# Designing a Minibinder for the KH-like Domain of Der

The target is the KH-like domain of Der, a GTPase involved in bacterial ribosome assembly, here from Solidesulfovibrio magneticus.

Target sequence: IRIGTGELNRAMRASLDKHQPPLVNGRRAKFYYLTQAADAPPTFVFFVSDTERVRDSYIKYLENSLRKLFGIATAPVKVVCRASH

Starting 80-residue minibinder: SYEERVANYRLLLRVLRKDLKKAESMPIKDLEIIIANIRRIEDAVEDSPDAKTKAYKEILKSLEEIRKKFEKVLAKKKAQ

Modelled complex:
Amino acid sequence: IRIGTGELNRAMRASLDKHQPPLVNGRRAKFYYLTQAADAPPTFVFFVSDTERVRDSYIKYLENSLRKLFGIATAPVKVVCRASH
Amino acid sequence: SYEERVANYRLLLRVLRKDLKKAESMPIKDLEIIIANIRRIEDAVEDSPDAKTKAYKEILKSLEEIRKKFEKVLAKKKAQ
């Protein structure tokens, strides 16, 4: 499956608005951009402020949100975070 | 490390340039979200302790150029 960049970034914003990242050391990770780097398996790359503030449970939430929204029920997906800080 | 952060920004620039090639086919709402995200990235670069380095200045300039190109596509679509 290949999902358009606009749809991906709308989905990311909606997911962040519904459940914002938790505070880690007084600050929340910021999520800037989402892209699909590969199709098989679908691989989603999040560009974030820093990976140390991104909890595994929050990444699972984002993965589950993408699965629900785009109909990726049981197929494996890969989620990668890239920090700019 | 500094080198890793610069590499990640450069990867993001490559991604943004690839997405820009598809901008004409995007609805207005998508273009607006992408432009807003680029502005957030520009703010992050400007607020970095490394903001005055040559690499970060080049990254910021590239982000601004890409954002303006997305804005031109958006303006064209809104005029139709």

The target's site spans a helix (including T5, G6, N9, R10 and R13), a sheet (Y32, Y33, T35, F47, R82 and A83) and the tail residues S84 and H85. The binder meets it with its first and second helices.

All structures and outcomes here come from computational modelling of the interface, not from measurement. Each mutant is built on and compared with the template, the best design so far. Residues belong to the binder unless marked as the target's.

## 1. Y9F+L11Y+L12R

In the first helix, Y9 hydrogen-bonds to target S84, L11 rests on target F47 and R82, and L12 lies against target Y33 and F47. What follows from changing all three?

Prediction: The modelled interface deteriorates sharply, and the binder can no longer be placed reliably. Burying a charge among aromatic rings at position 12 is a plausible cause, but the edits cannot be separated.

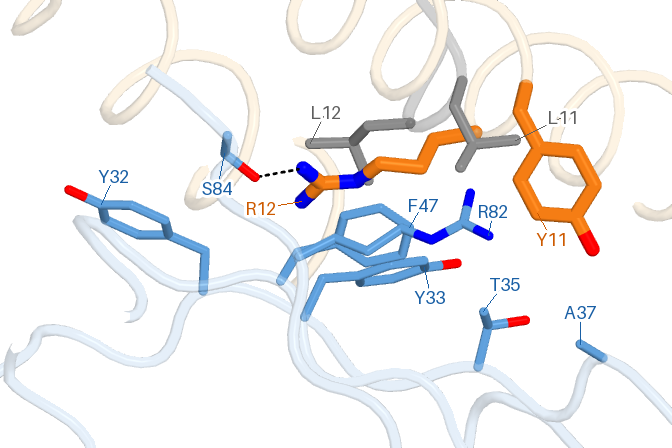
L12R and L11Y near target Y33, F47 and R82, with old side chains in gray, new ones in orange and target residues in blue. Each close-up shows one of several predicted models, with close polar atoms joined by dashes; the text goes by what most predictions agree on, which may be fewer bonds.

## 2. I33V

I33, in the second helix, sits against target N9 and R10. Does removing one carbon matter?

Prediction: The edit is predicted to be beneficial. Valine keeps the same partners, so the contacts offer no clear explanation, though a shorter side chain may fit the target helix more comfortably. This mutant becomes the template.

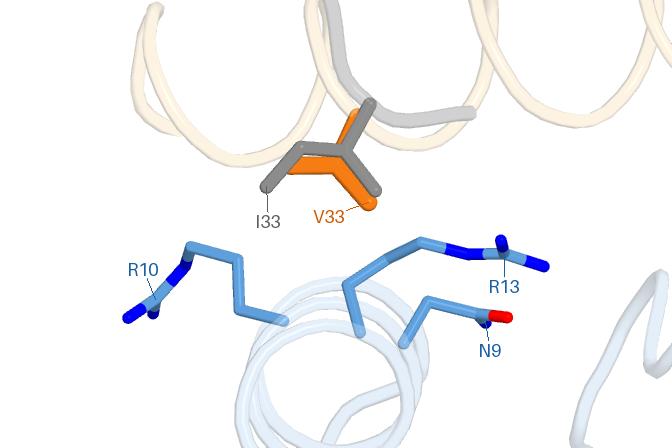
I33V beside target N9, R10 and R13.

## 3. K29A+R40V+A44G

Along the second helix, K29 touches target R10 and R40 touches target R13, each pairing like charges, while A44 meets target Y32. How does the binder respond to smaller, uncharged replacements?

Prediction: The mutant is predicted to bind far more weakly. A29 only grazes target R10, V40 contacts target Y32 instead of R13, and G44 has no stable partner. Lost packing may outweigh any relief from repulsion, although no single edit can be blamed.

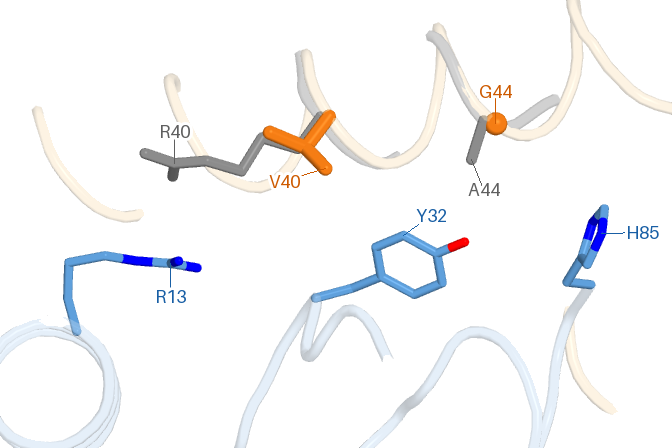
R40V and A44G with target R13, Y32 and H85.

## 4. A44V

The methyl group of A44, late in the second helix, touches target Y32. What does a larger hydrophobic group do here?

Prediction: This edit is predicted to be strongly deleterious. Valine still meets target Y32 and finds no new partner. Its branched side chain may be too wide for the gap, and it also suits a helix less well than alanine.

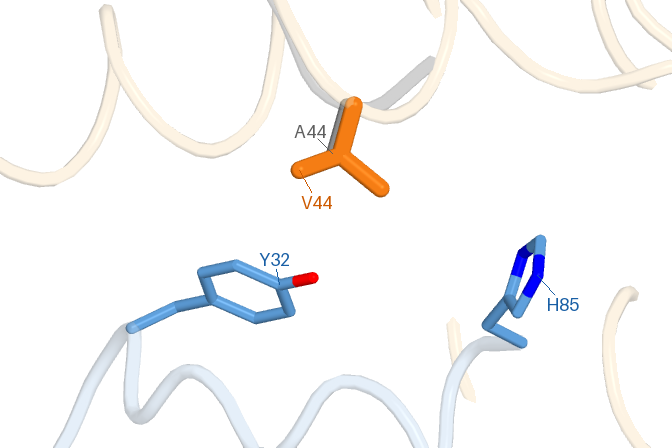
A44V near target Y32 and H85.

## 5. Y9R

In the template, Y9 of the first helix lies against target S84 and hydrogen-bonds to its backbone. What if arginine takes its place?

Prediction: The swap is predicted to be neutral, and the template stays. Arginine reproduces the packing and the hydrogen bond, suggesting that neither depends on an aromatic ring.

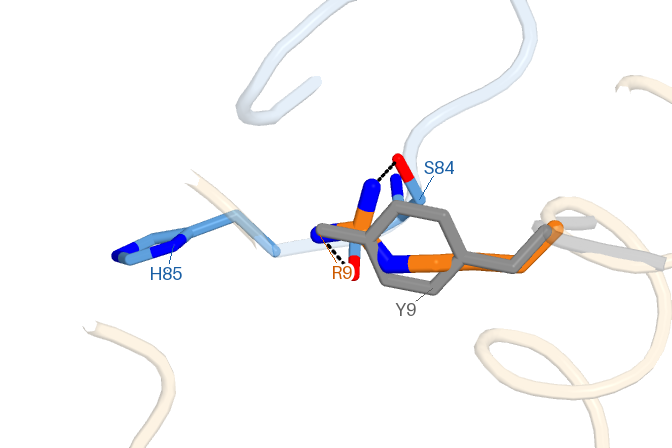
Y9R beside target S84 and H85.

## 6. L11A

L11 reaches from the first helix to target F47 and R82. What is the effect of trimming it?

Prediction: The mutant is predicted to bind more weakly. Alanine hardly reaches either partner. Leucine's length is probably needed to cover the phenyl ring and the nonpolar stem of the arginine.

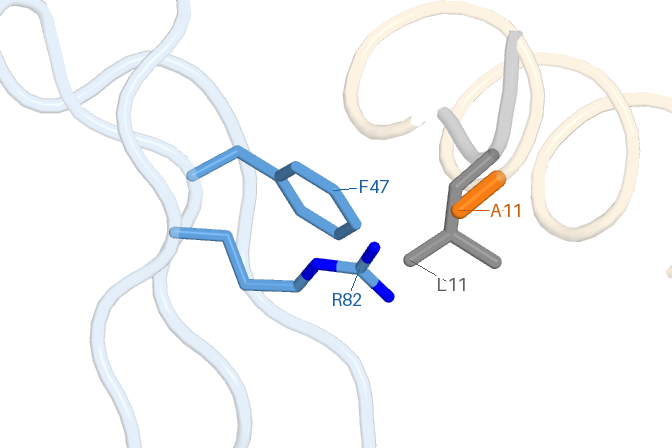
L11A with target F47 and R82.

## 7. A44F

A44 faces the ring of target Y32. How does an aromatic side chain fare in its place?

Prediction: The modelled interface deteriorates greatly. Phenylalanine touches target K30 and S49 as well as Y32, but N37 loses its contact with target Y33. Together with A44V, this suggests that bulk here disturbs the seating of the second helix, even when it adds contacts.

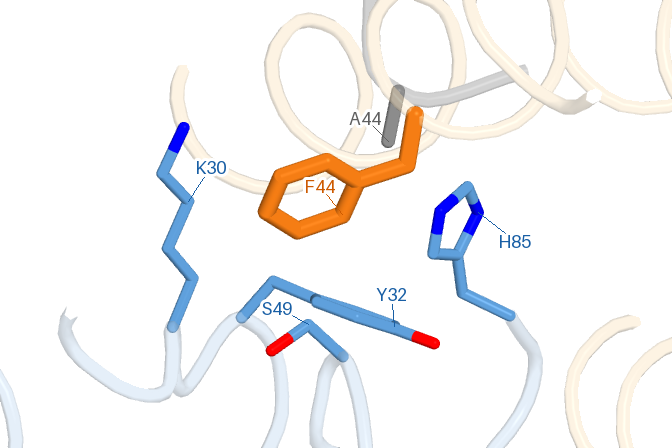
A44F among target K30, Y32, S49 and H85.

## 8. V33P

V33 contacts target N9 and R10 from within the second helix. What does proline, similar in size, do there?

Prediction: Proline is predicted to be deleterious. It keeps target R10 but loses target N9, and N37 slips off target Y33. Lacking a backbone NH, proline may distort the helix where it meets the target.

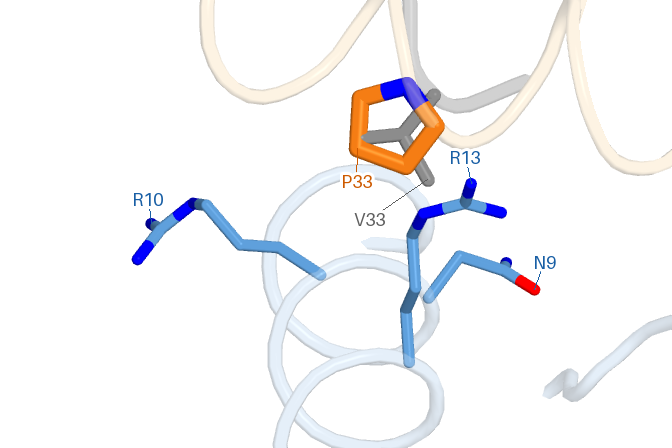
V33P beside target N9, R10 and R13.

## 9. D19N

D19, in the first helix, touches target T5 and hydrogen-bonds to target T5 and Y33. What happens when its carboxylate becomes an amide?

Prediction: Predicted binding is much weaker. Asparagine keeps the same partners, while V15 loses contact with target Y33. A charged carboxylate generally accepts stronger hydrogen bonds from hydroxyl groups than an amide does, which may explain so large an effect from so similar a shape.

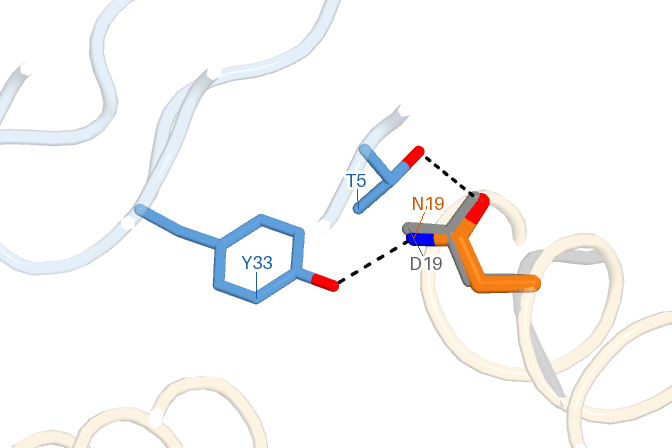
D19N with target T5 and Y33.

## 10. I34F

I34, in the second helix, nestles against target T5 and Y33. How does a ring at this position affect the interface?

Prediction: The edit is predicted to be highly deleterious. Phenylalanine adds a contact with target G6, but K29 parts from target R10 and N37 from target Y33. The ring probably wedges the helix away from the surface.

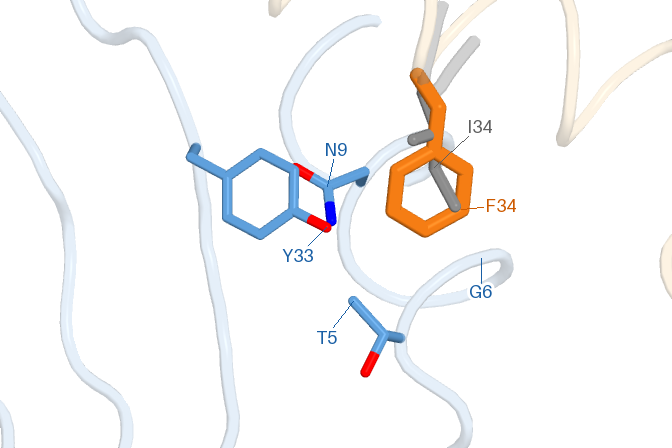
I34F near target T5, G6, N9 and Y33.

## 11. R5K+D19R+I34V

R5 lies along target S84 and H85, D19 hydrogen-bonds to target T5 and Y33, and I34 touches that same pair. What do these edits do together?

Prediction: The modelled interface deteriorates substantially. K5 hydrogen-bonds to the backbone of target H85 but leaves target S84. R19 keeps the bond to target Y33 and loses the one to T5, V34 no longer reaches target T5, and N37 disengages from target Y32. Given D19N, losing the carboxylate is a reasonable suspect, but this mutant does not isolate it.

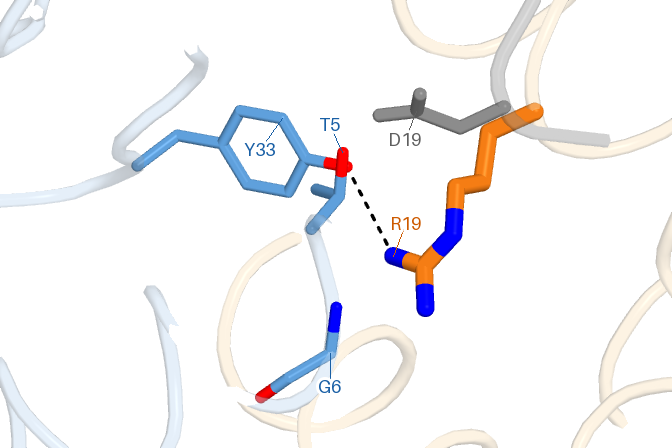
D19R with target T5, G6 and Y33.

## 12. R5Y+N8D+A44V

R5 contacts target S84 and H85, and A44 contacts target Y32. N8 rests on target R82 and A83, hydrogen-bonding to the latter's backbone. How does this combination fare?

Prediction: The mutant is predicted to bind much more weakly. Y5 touches target A83 and H85, V44 touches target Y32 and H85, and D8 keeps the backbone bond without forming a salt bridge to target R82. A44V alone carries a large penalty, so little can be concluded about the other edits.

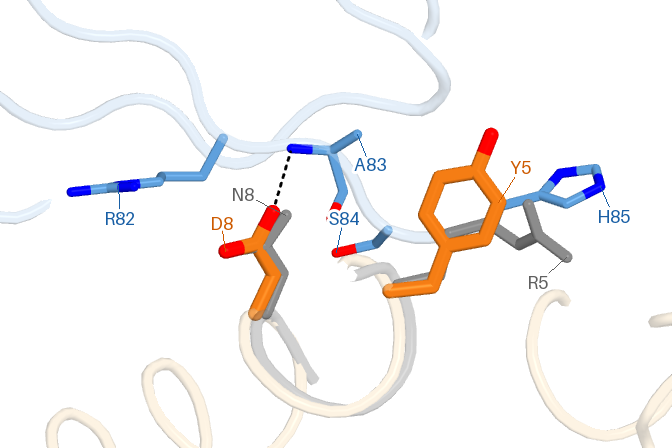
N8D and R5Y along target R82, A83, S84 and H85.

## 13. N37A

From the second helix, N37 hydrogen-bonds to target N9, R13 and the backbone of Y32, and touches target Y32 and Y33. What does alanine change?

Prediction: The edit is predicted to be neutral, so the template is kept. Only the contact with target Y33 survives. The hydrogen bonds may barely repay the cost of stripping water from the amide, and alanine's preference for helices could offset their loss.

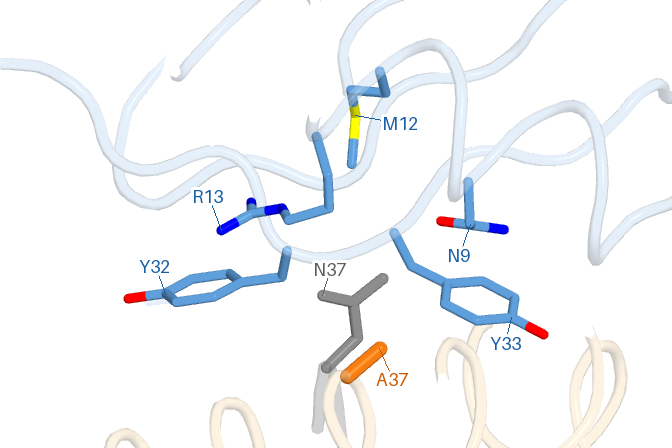
N37A amid target N9, M12, R13, Y32 and Y33.

## 14. Y9A

Y9 leans on target S84 and hydrogen-bonds to its backbone. What happens when it is cut back to a methyl group?

Prediction: The modelled interface improves. A9 still touches target S84 but makes no hydrogen bond. R5 leaves target S84 and bonds to the backbone of target H85, while Y56, in the third helix, now bonds to the backbone of target S84 and contacts H85. A small residue seems to let the target's tail settle against other partners, which the long arginine of Y9R would not allow. Y9A is carried forward.

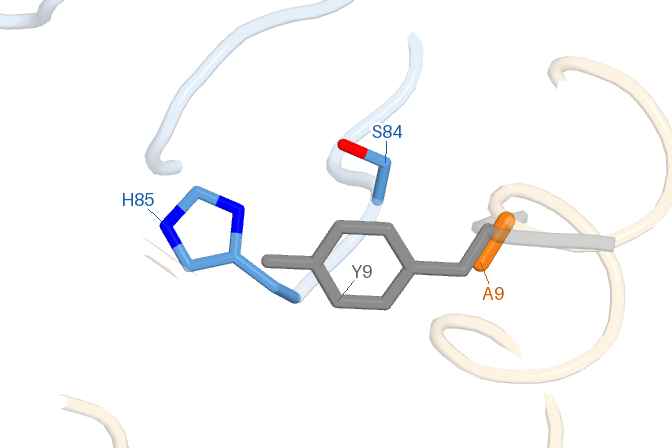
Y9A beside target S84 and H85.

## 15. K29A+D30S+A44G

In the second helix, K29 touches target R10, D30 touches target G6 and forms a salt bridge with target R10, and A44 now contacts target Y32 and H85. What results from shrinking all three?

Prediction: This mutant is predicted to bind more tightly and becomes the template. A29 still contacts target R10, and S30 keeps target G6 without the salt bridge. The backbone of G44 hydrogen-bonds to target H85, while A9 loses touch with target S84.

Removing K29 and D30 together preserves the net charge, and glycine may make room for the tail, but the credit cannot be divided. K29A and A44G also appear in mutant 3, which casts suspicion on R40V there, although that mutant lacks Y9A and D30S too.

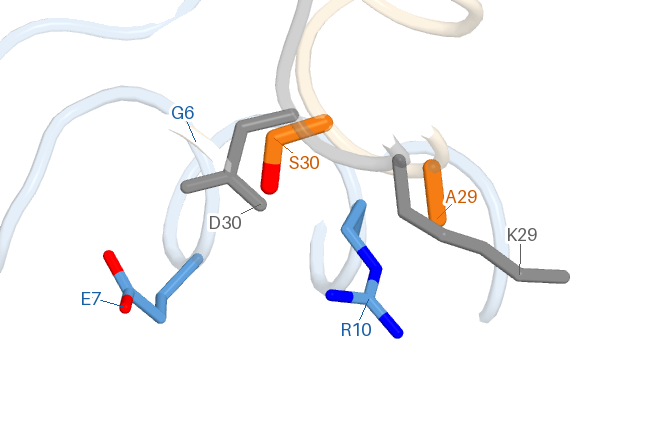
D30S and K29A near target G6, E7 and R10.

## 16. L16E

L16, in the first helix, lies against target Y33. What is the effect of a glutamate here?

Prediction: The edit is predicted to be severely deleterious, and modelling finds no dependable binding arrangement. The likely reason is that a carboxylate is costly to bury in the hydrophobic patch around target Y33.

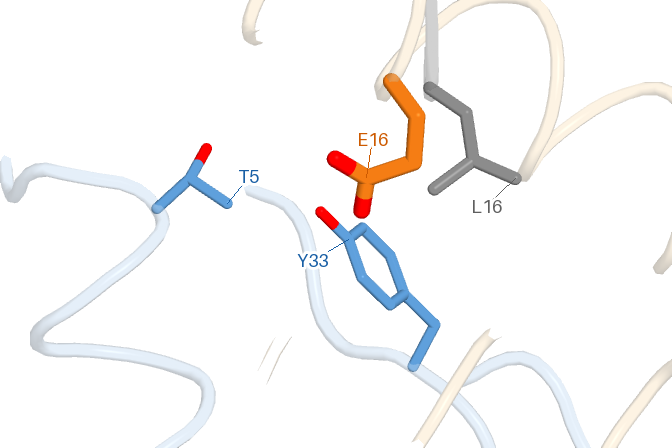
L16E near target T5 and Y33, with the mutant overlaid on the template's pose.

## What this target wants from a binder

The best design overall is mutant 15, which carries Y9A+K29A+D30S+I33V+A44G. Its interface is modelled with confidence, and it is predicted to bind far more tightly than the starting design.

Final sequence: SYEERVANARLLLRVLRKDLKKAESMPIASLEVIIANIRRIEDGVEDSPDAKTKAYKEILKSLEEIRKKFEKVLAKKKAQ

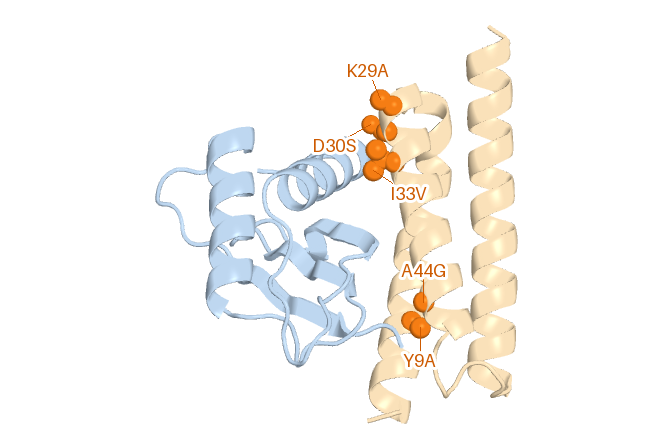
The final complex, with the target in pale blue, the binder in pale orange and side chains that differ from the start as orange spheres.

The predictions favor an aliphatic core over target Y33 and F47, formed by L11, L12, V15, L16 and I34, with I41 on target Y32. Beside this core, they favor aspartate at position 19 to engage the hydroxyls of target T5 and Y33.

Elsewhere they favor small side chains: valine at 33 against the target helix, alanine at 9, and alanine or glycine at 44. In the final model, R5, G44, V45, S48 and Y56 gather around target H85, and N8 holds target R82 and A83. A29, S30 and G44 are supported only as a set. The hydrogen bonds of N37 appear dispensable, while R40 is prudent to keep despite the like charge on target R13.

The changes to avoid, by these predictions, are a negative charge at 16, a trimmed side chain at 11, loss of the carboxylate at 19, proline at 33, and added bulk at 34 or 44.